The target is a bacterial transposase, with the sequence: MNEKFIEKLYKAIIKDGIDEYKDLLGNTNLEDATDKYWEKSLDLYKSLTADNREKMLKFAELVMIDTISNIFGVLDGSTSLPEESFECKVSINGNSTENELQDTFLAYVEDIAESQQ

The starting antibody Fv, numbered sequentially along each chain (H: for heavy, L: for light, target residues unprefixed), is: VH: EVQLQESGPSLVKPSQTLSLTCSVTGDSNLLFRWSWIRKFPGNKLEYMGYIHGFGNTYYHPSLKSRISITRDTSKNQYYLQLNSVTTEDTATYYCARISRGYWGQGTSVTVSS VL: DIVLTQSPATLSVTPGDSVSLSCRASQSVSNKLHWYQQKSHESPRLLIKYATELLSGIPSRFSGSGSGTDFTLSINSVETEDFGMYFCQQSAKKSWTFGGGTKLEIK

Here is the predicted structure of the unmutated complex.
Amino acid sequence: MNEKFIEKLYKAIIKDGIDEYKDLLGNTNLEDATDKYWEKSLDLYKSLTADNREKMLKFAELVMIDTISNIFGVLDGSTSLPEESFECKVSINGNSTENELQDTFLAYVEDIAESQQ
Amino acid sequence: EVQLQESGPSLVKPSQTLSLTCSVTGDSNLLFRWSWIRKFPGNKLEYMGYIHGFGNTYYHPSLKSRISITRDTSKNQYYLQLNSVTTEDTATYYCARISRGYWGQGTSVTVSS
Amino acid sequence: DIVLTQSPATLSVTPGDSVSLSCRASQSVSNKLHWYQQKSHESPRLLIKYATELLSGIPSRFSGSGSGTDFTLSINSVETEDFGMYFCQQSAKKSWTFGGGTKLEIK
């Protein structure tokens, strides 16, 4: 259960998410941006070479992976939040994840990284 | 090919801090967990902890109050600190990338007066 | 912590014999049980991951079986290079733990 959930989450959130950002950044005209935060990001992207755009997207992917890993660490109880103690229990379809989400995710990420070498 | 090499002192006095370095060549990917494991006299292995990503760590609960794992990505190095050592910390220390079983050669550390 | 109990502690054999090494977990580890070999003065070498998956470069005379709590490493026709220590390790629950090892030695 955990392994299948992690696989689908990785594809939907990380893989497809990066592809969506790449399309959005590549196909939006600067003059059409109405949000200041988005406008600045688009301006940066358009100023980069094609090679540097790919590097920017790879860095974004790495940040997404690290962020998701940290969220799972908090939910599993292996990562503490400052000044407060929280105990979380996560179930998928009624089955306990047994505090294994972070390591299941990291193992999946590692398997992908090794297959791409 | 990933290659790992441990280095540090072979002798440390009780109550001092053990500091070890893992030097990595071939791959220093932030996507992997980089681990420290030790082997006590008598062939007992203990998983000490790992570092991942931008500094996320996991530590064995029995060590959590005295262990620190850090890294320097510019040098491609990972560090183990173990505070307040006793003779029971005498062991061979390994760094490893557990994925596909890449281990260093190990470094023998004796804690003695 | 999940305790991994390996048996026998020592196994004395002649090259050409076929052997089985046991690892039992104190609670289910599903398939997240891995086998290592360690020869004198060498670092551990991963042989099998996820109970049954033979690593690239490991001879086909090695195989793994089991799930849940009972696991076996088999060596079909032991060769002189196979003598050494064998450890199981679980990655199902933190803290990750190792078995006490089985020493495979020449008779």
């Amino acid at each position: 259960m955990n392994e299948k959930f992690i696989e689908k989450l990785y594809k939907a959130i990380i893989k497809d998410g990066i592809d969506e950002y790449k399309d959005l950044l590549g196909n939006t005209n600067l003059e059409d941006a109405t949000d200041k935060y988005w406008e600045k990001s688009l301006d940066l992207y358009k100023s980069l070479t094609a090679d540097n755009r790919e590097k920017m997207l790879k860095f974004a992917e790495l940040v997404m992976i690290d962020t998701i890993s940290n969220i799972f660490g908090v939910l599993d109880g292996s990562t503490s939040l400052p000044e407060e103690s929280f105990e979380c229990k996560v179930s998928i379809n009624g089955n306990s994840t047994e505090n294994e989400l972070q390591d299941t995710f990291l193992a999946y990420v590692e398997d992908i990284a090794e297959s791409q070498q | 090919e990933v290659q790992l090499q441990e280095s540090g002192p072979s002798l440390v006095k009780p109550s001092q801090t053990l500091s070890l370095t893992c030097s990595v060549t071939g791959d220093s990917n932030l996507l992997f967990r980089w681990s420290w494991i030790r082997k006590f006299p008598g062939n007992k292995l203990e998983y000490m902890g790992y570092i991942h990503g931008f500094g996320n760590t996991y530590y064995h609960p029995s060590l959590k109050s005295r262990i620190s794992i850090t890294r320097d990505t510019s040098k491609n190095q990972y560090y183990l600190q173990l505070n307040s050592v006793t003779t029971e910390d005498t062991a061979t220390y390994y760094c490893a990338r557990i994925s596909r079983g890449y281990w260093g050669q190990g470094t023998s550390v004796t804690v003695s007066s | 912590d999940i305790v991994l109990t390996q048996s026998p502690a020592t196994l004395s054999v002649t090259p050409g014999d076929s052997v089985s090494l046991s690892c039992r977990a104190s609670q289910s580890v599903s398939n997240k049980l891995h086998w290592y070999q360690q020869k004198s003065h060498e670092s551990p070498r991963l042989l099998i991951k996820y109970a049954t998956e033979l690593l690239s470069g490991i001879p086909s005379r090695f195989s793994g079986s089991g799930s849940g709590t009972d696991f076996t490493l088999s060596i079909n026709s032991v060769e002189t290079e196979d003598f050494g220590m064998y450890f199981c390790q679980q990655s199902a629950k933190k803290s990750w733990t190792f078995g006490g090892g089985t020493k495979l030695e020449i008779k």

All structures and binding outcomes described here are predicted rather than measured.

Binding is first evaluated for H:R33K+H:R97Q, which is predicted to hurt it severely. In the starting template, H:Arg33 forms salt bridges with the target's Asp103 and Glu110 and lies against Leu106, while H:Arg97 pairs with Glu114. Lysine keeps the charge but lacks arginine's broad guanidinium group, and glutamine is neutral. The candidate cannot be placed reliably, so weaker pairing with this acidic helix is only an inference.

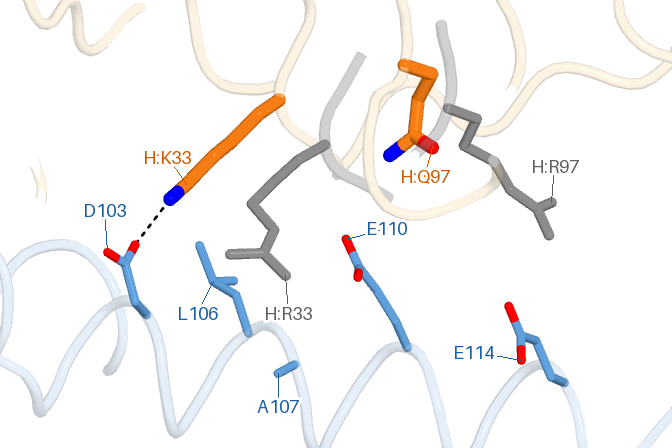
H:R33K+H:R97Q is shown near Asp103, Glu110 and Glu114, with old side chains gray, new ones orange and target residues blue. Dashes in these pictures mark polar contacts in a single prediction; the text counts only contacts that most of the models share.

Here H:L31Y+H:S99T sharply lowers predicted binding. H:Leu31 sits among the hydrophobic Leu62, Ile65 and Val109, and H:Ser99 hydrogen-bonds to Glu114. Tyrosine may bring a hydroxyl into nonpolar surroundings, and threonine adds a branch, but no dependable complex emerges to distinguish these effects.

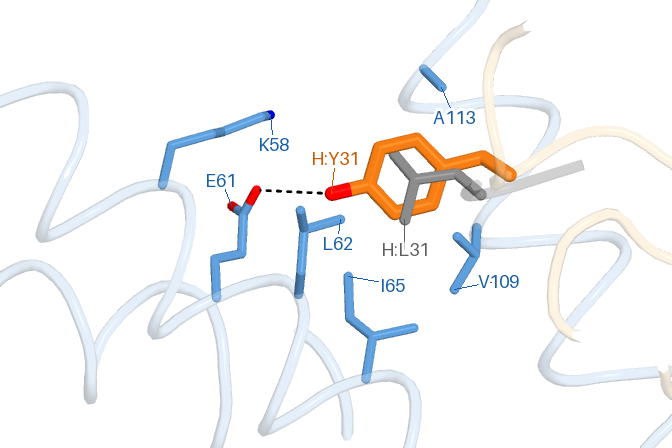
H:L31Y is shown with target Leu62, Ile65 and Val109.

With H:L31F+H:H52F installed, the antibody is expected to be a superior binder. H:Phe31 keeps Leu62 and Ile65 as partners and exchanges Val109 for Asp66, while H:Phe52 rests on Leu106 as the histidine did. Nearby, H:Phe54 gains contact with Phe59 and a backbone hydrogen bond with Asp66. The nonpolar rings plausibly fit these helices well enough to offset losing the H:Leu30 contact with Leu62 and the H:Tyr50 hydrogen bond to Asp103. Both mutations enter the template.

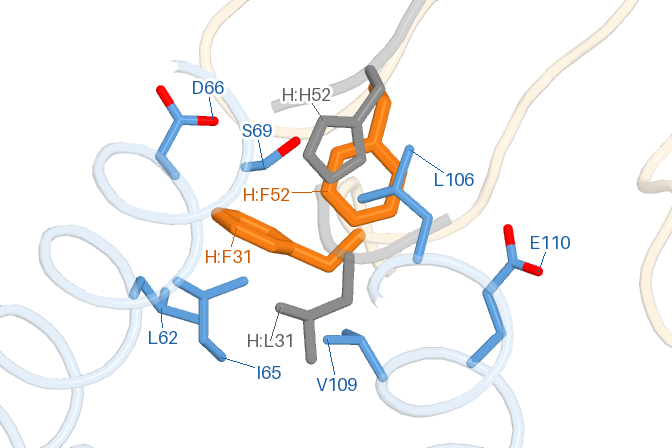
H:L31F+H:H52F is shown with target Leu62, Ile65, Asp66 and Leu106.

The H:Y50E+H:R100Y candidate is modelled to bind far worse than this new template. H:Tyr50 covers Leu106, whereas glutamate gives up that packing and puts a negative charge beside Asp103. H:Tyr100 leans on Glu114 as the arginine did, but carries no positive charge, and H:Ser99 loses its hydrogen bond there. Poorer charge complementarity is a likely cause.

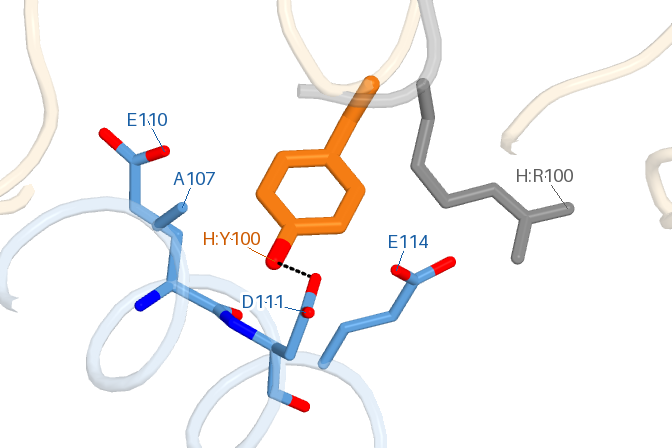
H:R100Y is shown with target Glu110, Asp111 and Glu114.

The pair H:F31W+H:F52M makes the antibody bind much less well in prediction. The template's phenylalanines meet Leu62, Ile65 and Asp66 from H:31 and Leu106 from H:52. Tryptophan may be too bulky, or methionine too flexible to replace a flat ring, although the candidate's placement is too uncertain to tell.

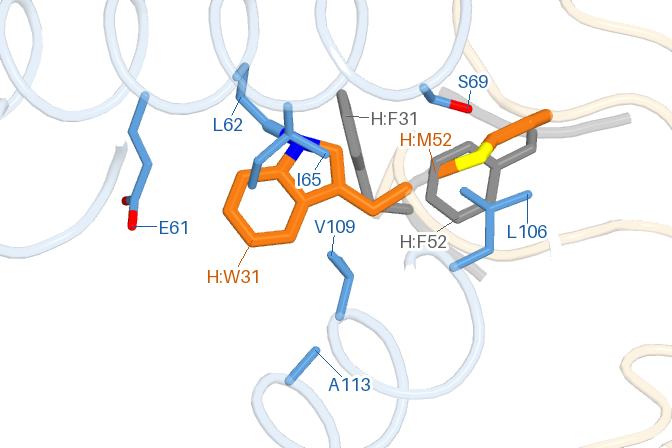
H:F31W+H:F52M is shown with target Leu62, Ile65 and Leu106.

Binding is next evaluated for H:F31N+H:F32V, which is computed to hurt it greatly. Polar H:Asn31 touches Val109 in place of Leu62, Ile65 and Asp66. H:Phe32 spans Glu110, Ala113 and Glu114, but valine scarcely reaches Glu110. Removing both rings probably leaves less surface buried, despite a new contact between H:Phe52 and Ile65.

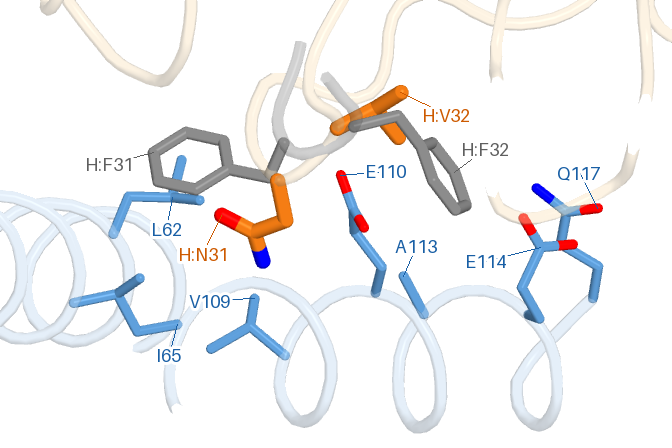
H:F31N+H:F32V is shown with target Leu62, Ile65, Val109 and Glu110.

Here H:F31L+H:N56G lowers predicted binding. Leucine returns to its original partners, Leu62, Ile65 and Val109, and H:Phe54 loses Phe59. Glycine has no side chain to reproduce the hydrogen bonds from H:Asn56 to Asp66 and Asn70, and it may also loosen the loop. Either mutation could contribute to the decline.

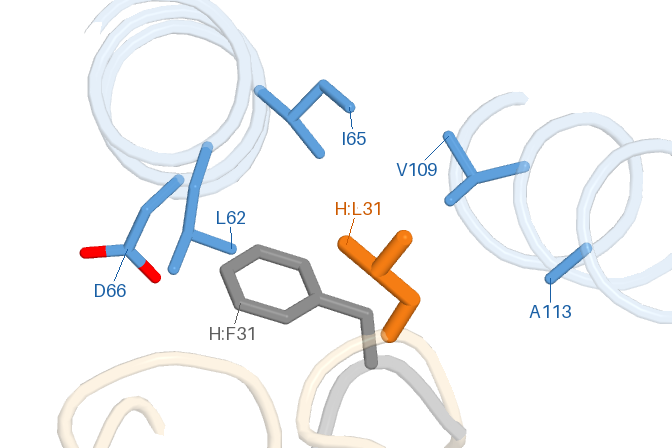
H:F31L is shown with target Leu62, Ile65, Asp66 and Val109.

With H:F32W+H:S99N installed, the antibody is expected to be an inferior binder. Tryptophan covers the same Glu110, Ala113 and Glu114 as phenylalanine, and asparagine preserves serine's hydrogen bond to Glu114. Elsewhere, H:Phe54 leaves Phe59 and L:Lys32 loses its salt bridge to Glu100, but other contacts form, including a hydrogen bond from H:Tyr50 to Asp103. These exchanges do not clearly explain the result.

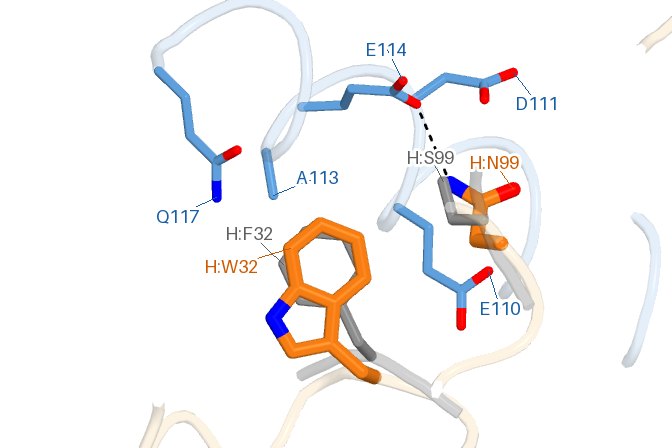
H:F32W+H:S99N is shown with target Glu110, Ala113 and Glu114.

As for the H:R33T+H:R97S candidate, it is predicted to bind far worse. Short, neutral side chains cannot replace the arginines' salt bridges to Asp103, Glu110 and Glu114, and no credible binding geometry is found. The acidic helix appears to need at least one of these long, positive residues.

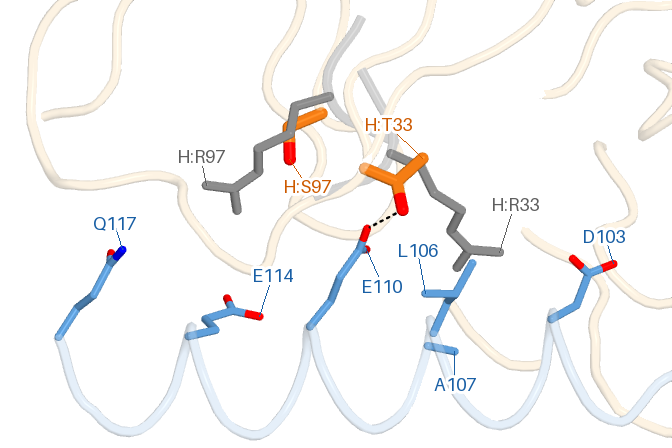
H:R33T+H:R97S is shown with target Asp103, Glu110 and Glu114.

The combination H:S99T+L:K93L makes the modelled binding weaker. H:Thr99 hydrogen-bonds to Glu110, whereas serine bonds to Glu114, and L:Leu93 only grazes Glu98, with which lysine forms a salt bridge. H:Phe32 also loses Glu114, and L:Trp96 loses Asp103. Leucine seems a poor match for this acidic loop, though its effect cannot be separated from that of threonine.

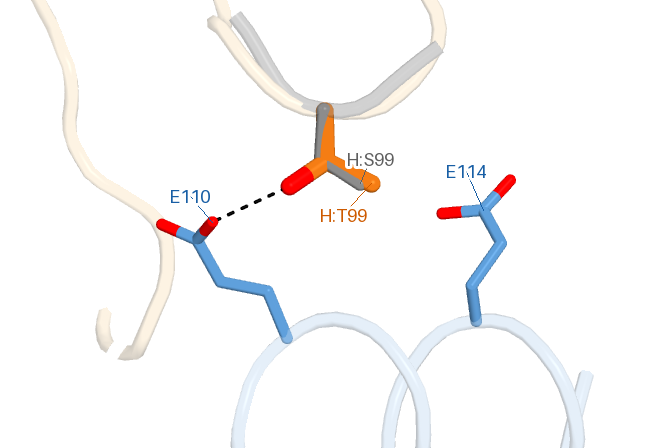
H:S99T is shown with target Glu110 and Glu114.

Binding is then evaluated for H:F32M+L:K32L, which is predicted to hurt it. Methionine retains Glu110 but not the ring's contacts with Ala113 and Glu114. On the light chain, leucine removes the salt bridges from L:Lys32 to Glu3 and Glu100. Reduced packing and reduced electrostatic attraction are both reasonable explanations.

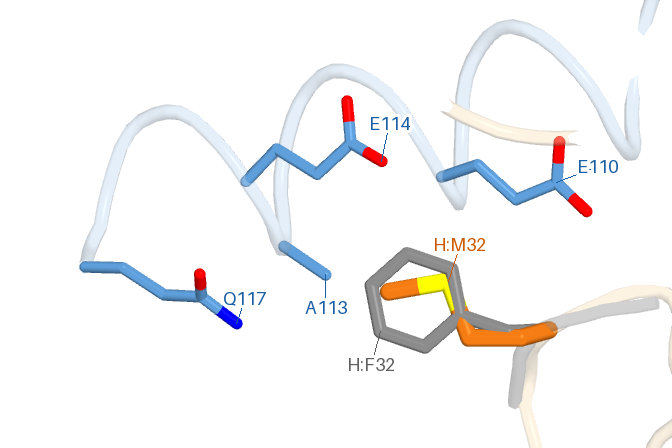
H:F32M is shown with target Glu110, Ala113 and Glu114.

Here H:F31H+H:F54N steeply lowers computed binding. Between them, H:Phe31 and H:Phe54 cover Phe59, Leu62, Val63, Ile65 and Asp66, a largely hydrophobic stretch of helix. Histidine and asparagine are smaller and more costly to withdraw from water, so they presumably suit it poorly. Their own contacts cannot be assigned with confidence.

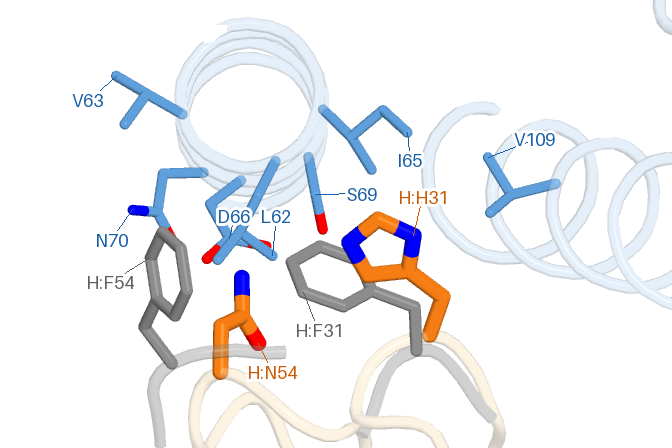
H:F31H+H:F54N is shown with target Leu62, Val63, Ile65 and Asp66.

With H:F32M+H:R33Y installed, the antibody is expected to be a far inferior binder. Both original residues engage Glu110, and H:Arg33 also pairs with Asp103. Tyrosine might still pack against Leu106 but cannot form salt bridges, while methionine removes the adjacent ring. Without a trustworthy model of the complex, this reasoning remains tentative.

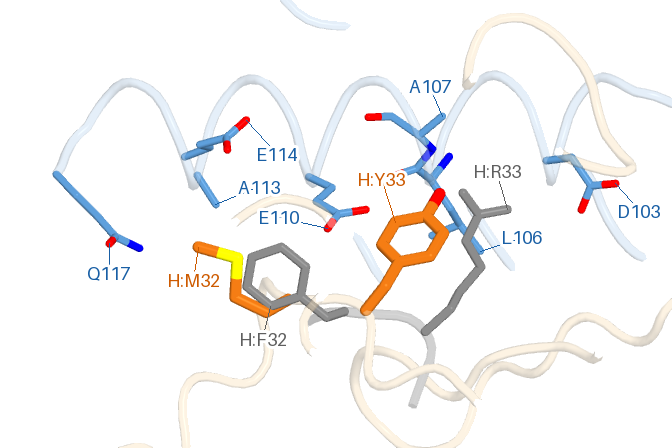
H:F32M+H:R33Y is shown with target Asp103, Leu106, Glu110 and Ala113.

The H:F31I+H:R100G candidate is predicted to bind the target worse. Isoleucine contacts Val109 and Ala113, leaving the helix that carries Leu62, Ile65 and Asp66. Glycine removes a positive charge and nearly all of the packing between H:Arg100 and Glu114. These losses, with others on the light chain, apparently outweigh new hydrogen bonds from H:Tyr50 to Asp103 and L:Tyr50 to Asp111.

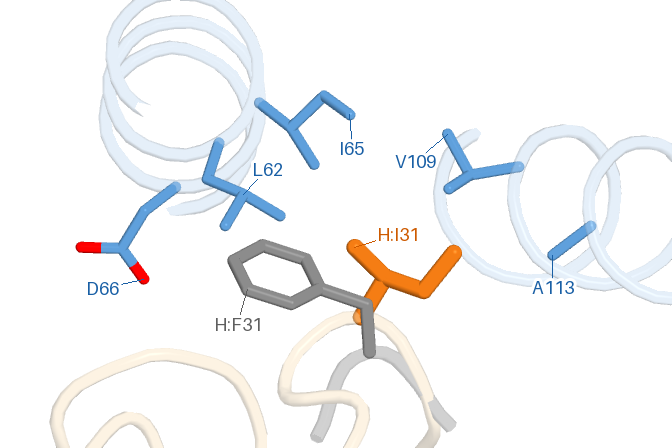
H:F31I is shown with target Leu62, Ile65, Val109 and Ala113.

The pair H:F52Y+L:K93R makes the antibody bind less well in prediction. Tyrosine still rests on Leu106, arginine still pairs with Glu98, and H:Tyr50 gains a hydrogen bond to Asp103. The contacts therefore offer no explanation, although partial burial of the added hydroxyl could carry a cost.

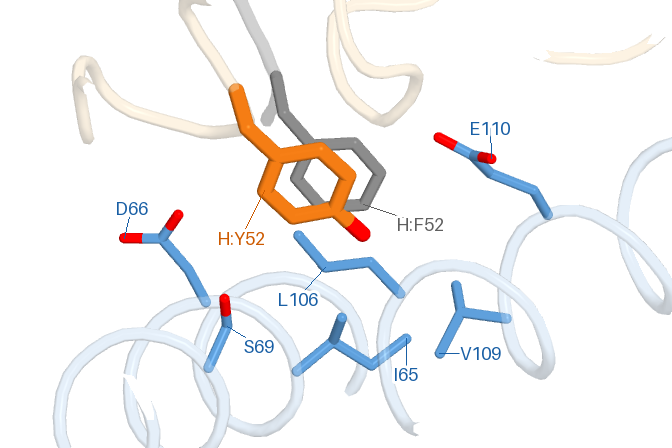
H:F52Y is shown with target Ile65, Ser69 and Leu106.

Binding is evaluated for H:Y50W+H:N56E, which is predicted to help it. The larger ring of H:Trp50 keeps Leu106 and extends to Gln102. H:Glu56 trades the asparagine's hydrogen bonds to Asp66 and Asn70 for bonds to Ser69 and Gln102, lying against Ser69 and Asn70. H:Phe52 also gains Ile65, and H:Tyr58 reaches Ser78. The broader packing and new bonds seem to compensate for placing a carboxylate near Asp66. Neither mutation can be credited alone, and both join the template.

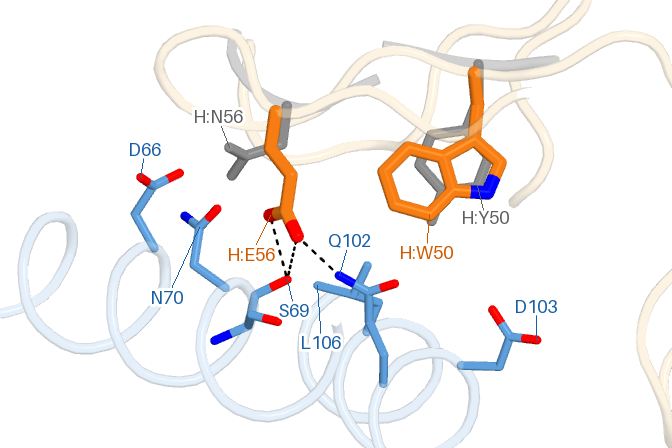
H:Y50W+H:N56E is shown with target Asp66, Ser69, Asn70, Gln102 and Leu106.

Here H:R33Y+L:A92Y greatly lowers predicted binding relative to the updated template. L:Ala92 makes only marginal contact with Glu100, whereas H:Arg33 bridges Asp103 and Glu110. As with every earlier replacement of that arginine, the antibody finds no well-defined position on the target. The lost salt bridges are thus the likelier cause, though crowding by L:Tyr92 is not excluded.

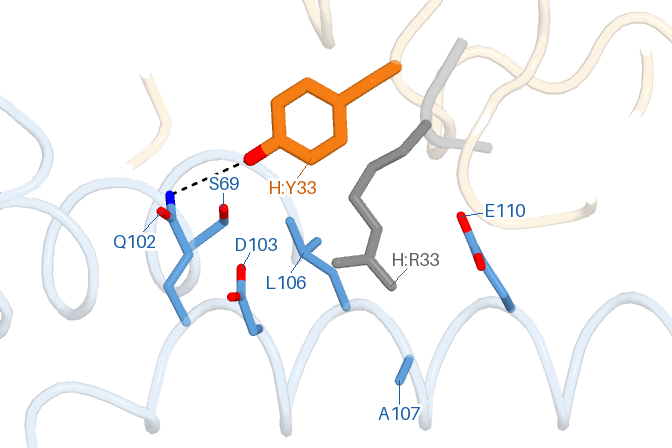
H:R33Y is shown with target Asp103, Leu106 and Glu110.

With H:F31L+L:K94R installed, the antibody is expected to be a roughly equivalent binder. Leucine keeps Leu62 and Ile65 and exchanges Asp66 for Val109 and Ala113, while H:Leu30 regains Leu62. L:Arg94 preserves the lysine's salt bridge to Asp103 and adds hydrogen bonds to Ser78 and Gln102. The mutations may each be neutral or may offset one another, and the template is unchanged.

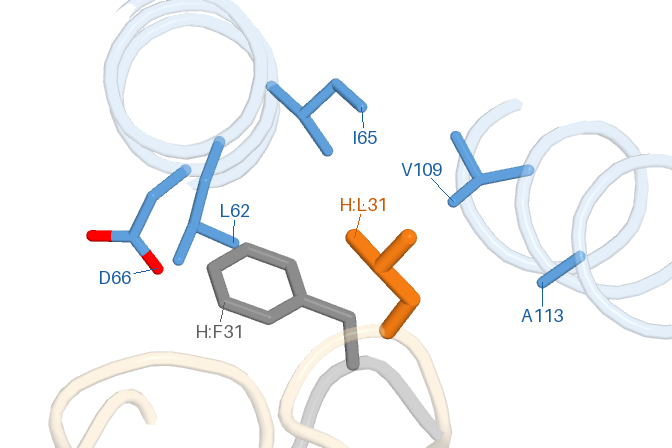
H:F31L is shown with target Leu62, Ile65, Val109 and Ala113.

The best design carries H:L31F+H:Y50W+H:H52F+H:N56E and is predicted, with a confidently modelled interface, to bind far better than the starting antibody. Its sequence is: VH: EVQLQESGPSLVKPSQTLSLTCSVTGDSNLFFRWSWIRKFPGNKLEYMGWIFGFGETYYHPSLKSRISITRDTSKNQYYLQLNSVTTEDTATYYCARISRGYWGQGTSVTVSS VL: DIVLTQSPATLSVTPGDSVSLSCRASQSVSNKLHWYQQKSHESPRLLIKYATELLSGIPSRFSGSGSGTDFTLSINSVETEDFGMYFCQQSAKKSWTFGGGTKLEIK

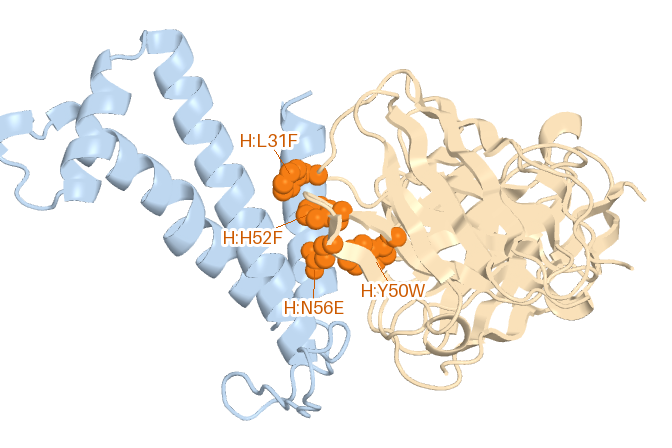
The whole final complex is shown with the target pale blue, the binder pale orange and the side chains that differ from the start as orange spheres.

Taken together, the predictions favor a binder that combines aromatic packing with positive charge, although every candidate pairs two mutations and single-residue preferences remain inferences. H:Phe31, H:Phe52 and H:Phe54 cover the hydrophobic surface formed by Phe59, Leu62, Val63, Ile65 and Leu106, while H:Phe32 lies across Glu110 and Ala113. H:Trp50 and the hydrogen-bond acceptor H:Glu56 together extend the interface toward Gln102 and Ser69. The acidic helix bearing Asp103, Glu110 and Glu114 is best matched by arginines at H:33 and H:97, with H:Arg100 and a small H:Ser99 alongside. Lysines at L:32, L:93 and L:94 meet Glu3, Glu98, Glu100 and Asp103, and arginine at L:94 is tolerated in combination with leucine at H:31.

The predictions disfavor removing these positive charges, especially H:Arg33, placing an acid at H:50 beside Asp103, introducing polar side chains at H:31 or H:54, and giving up the ring at H:32. Nor are aromatic residues interchangeable: at H:31, H:32 and H:52, the predictions favor designs with phenylalanine over the candidates carrying larger or more polar rings.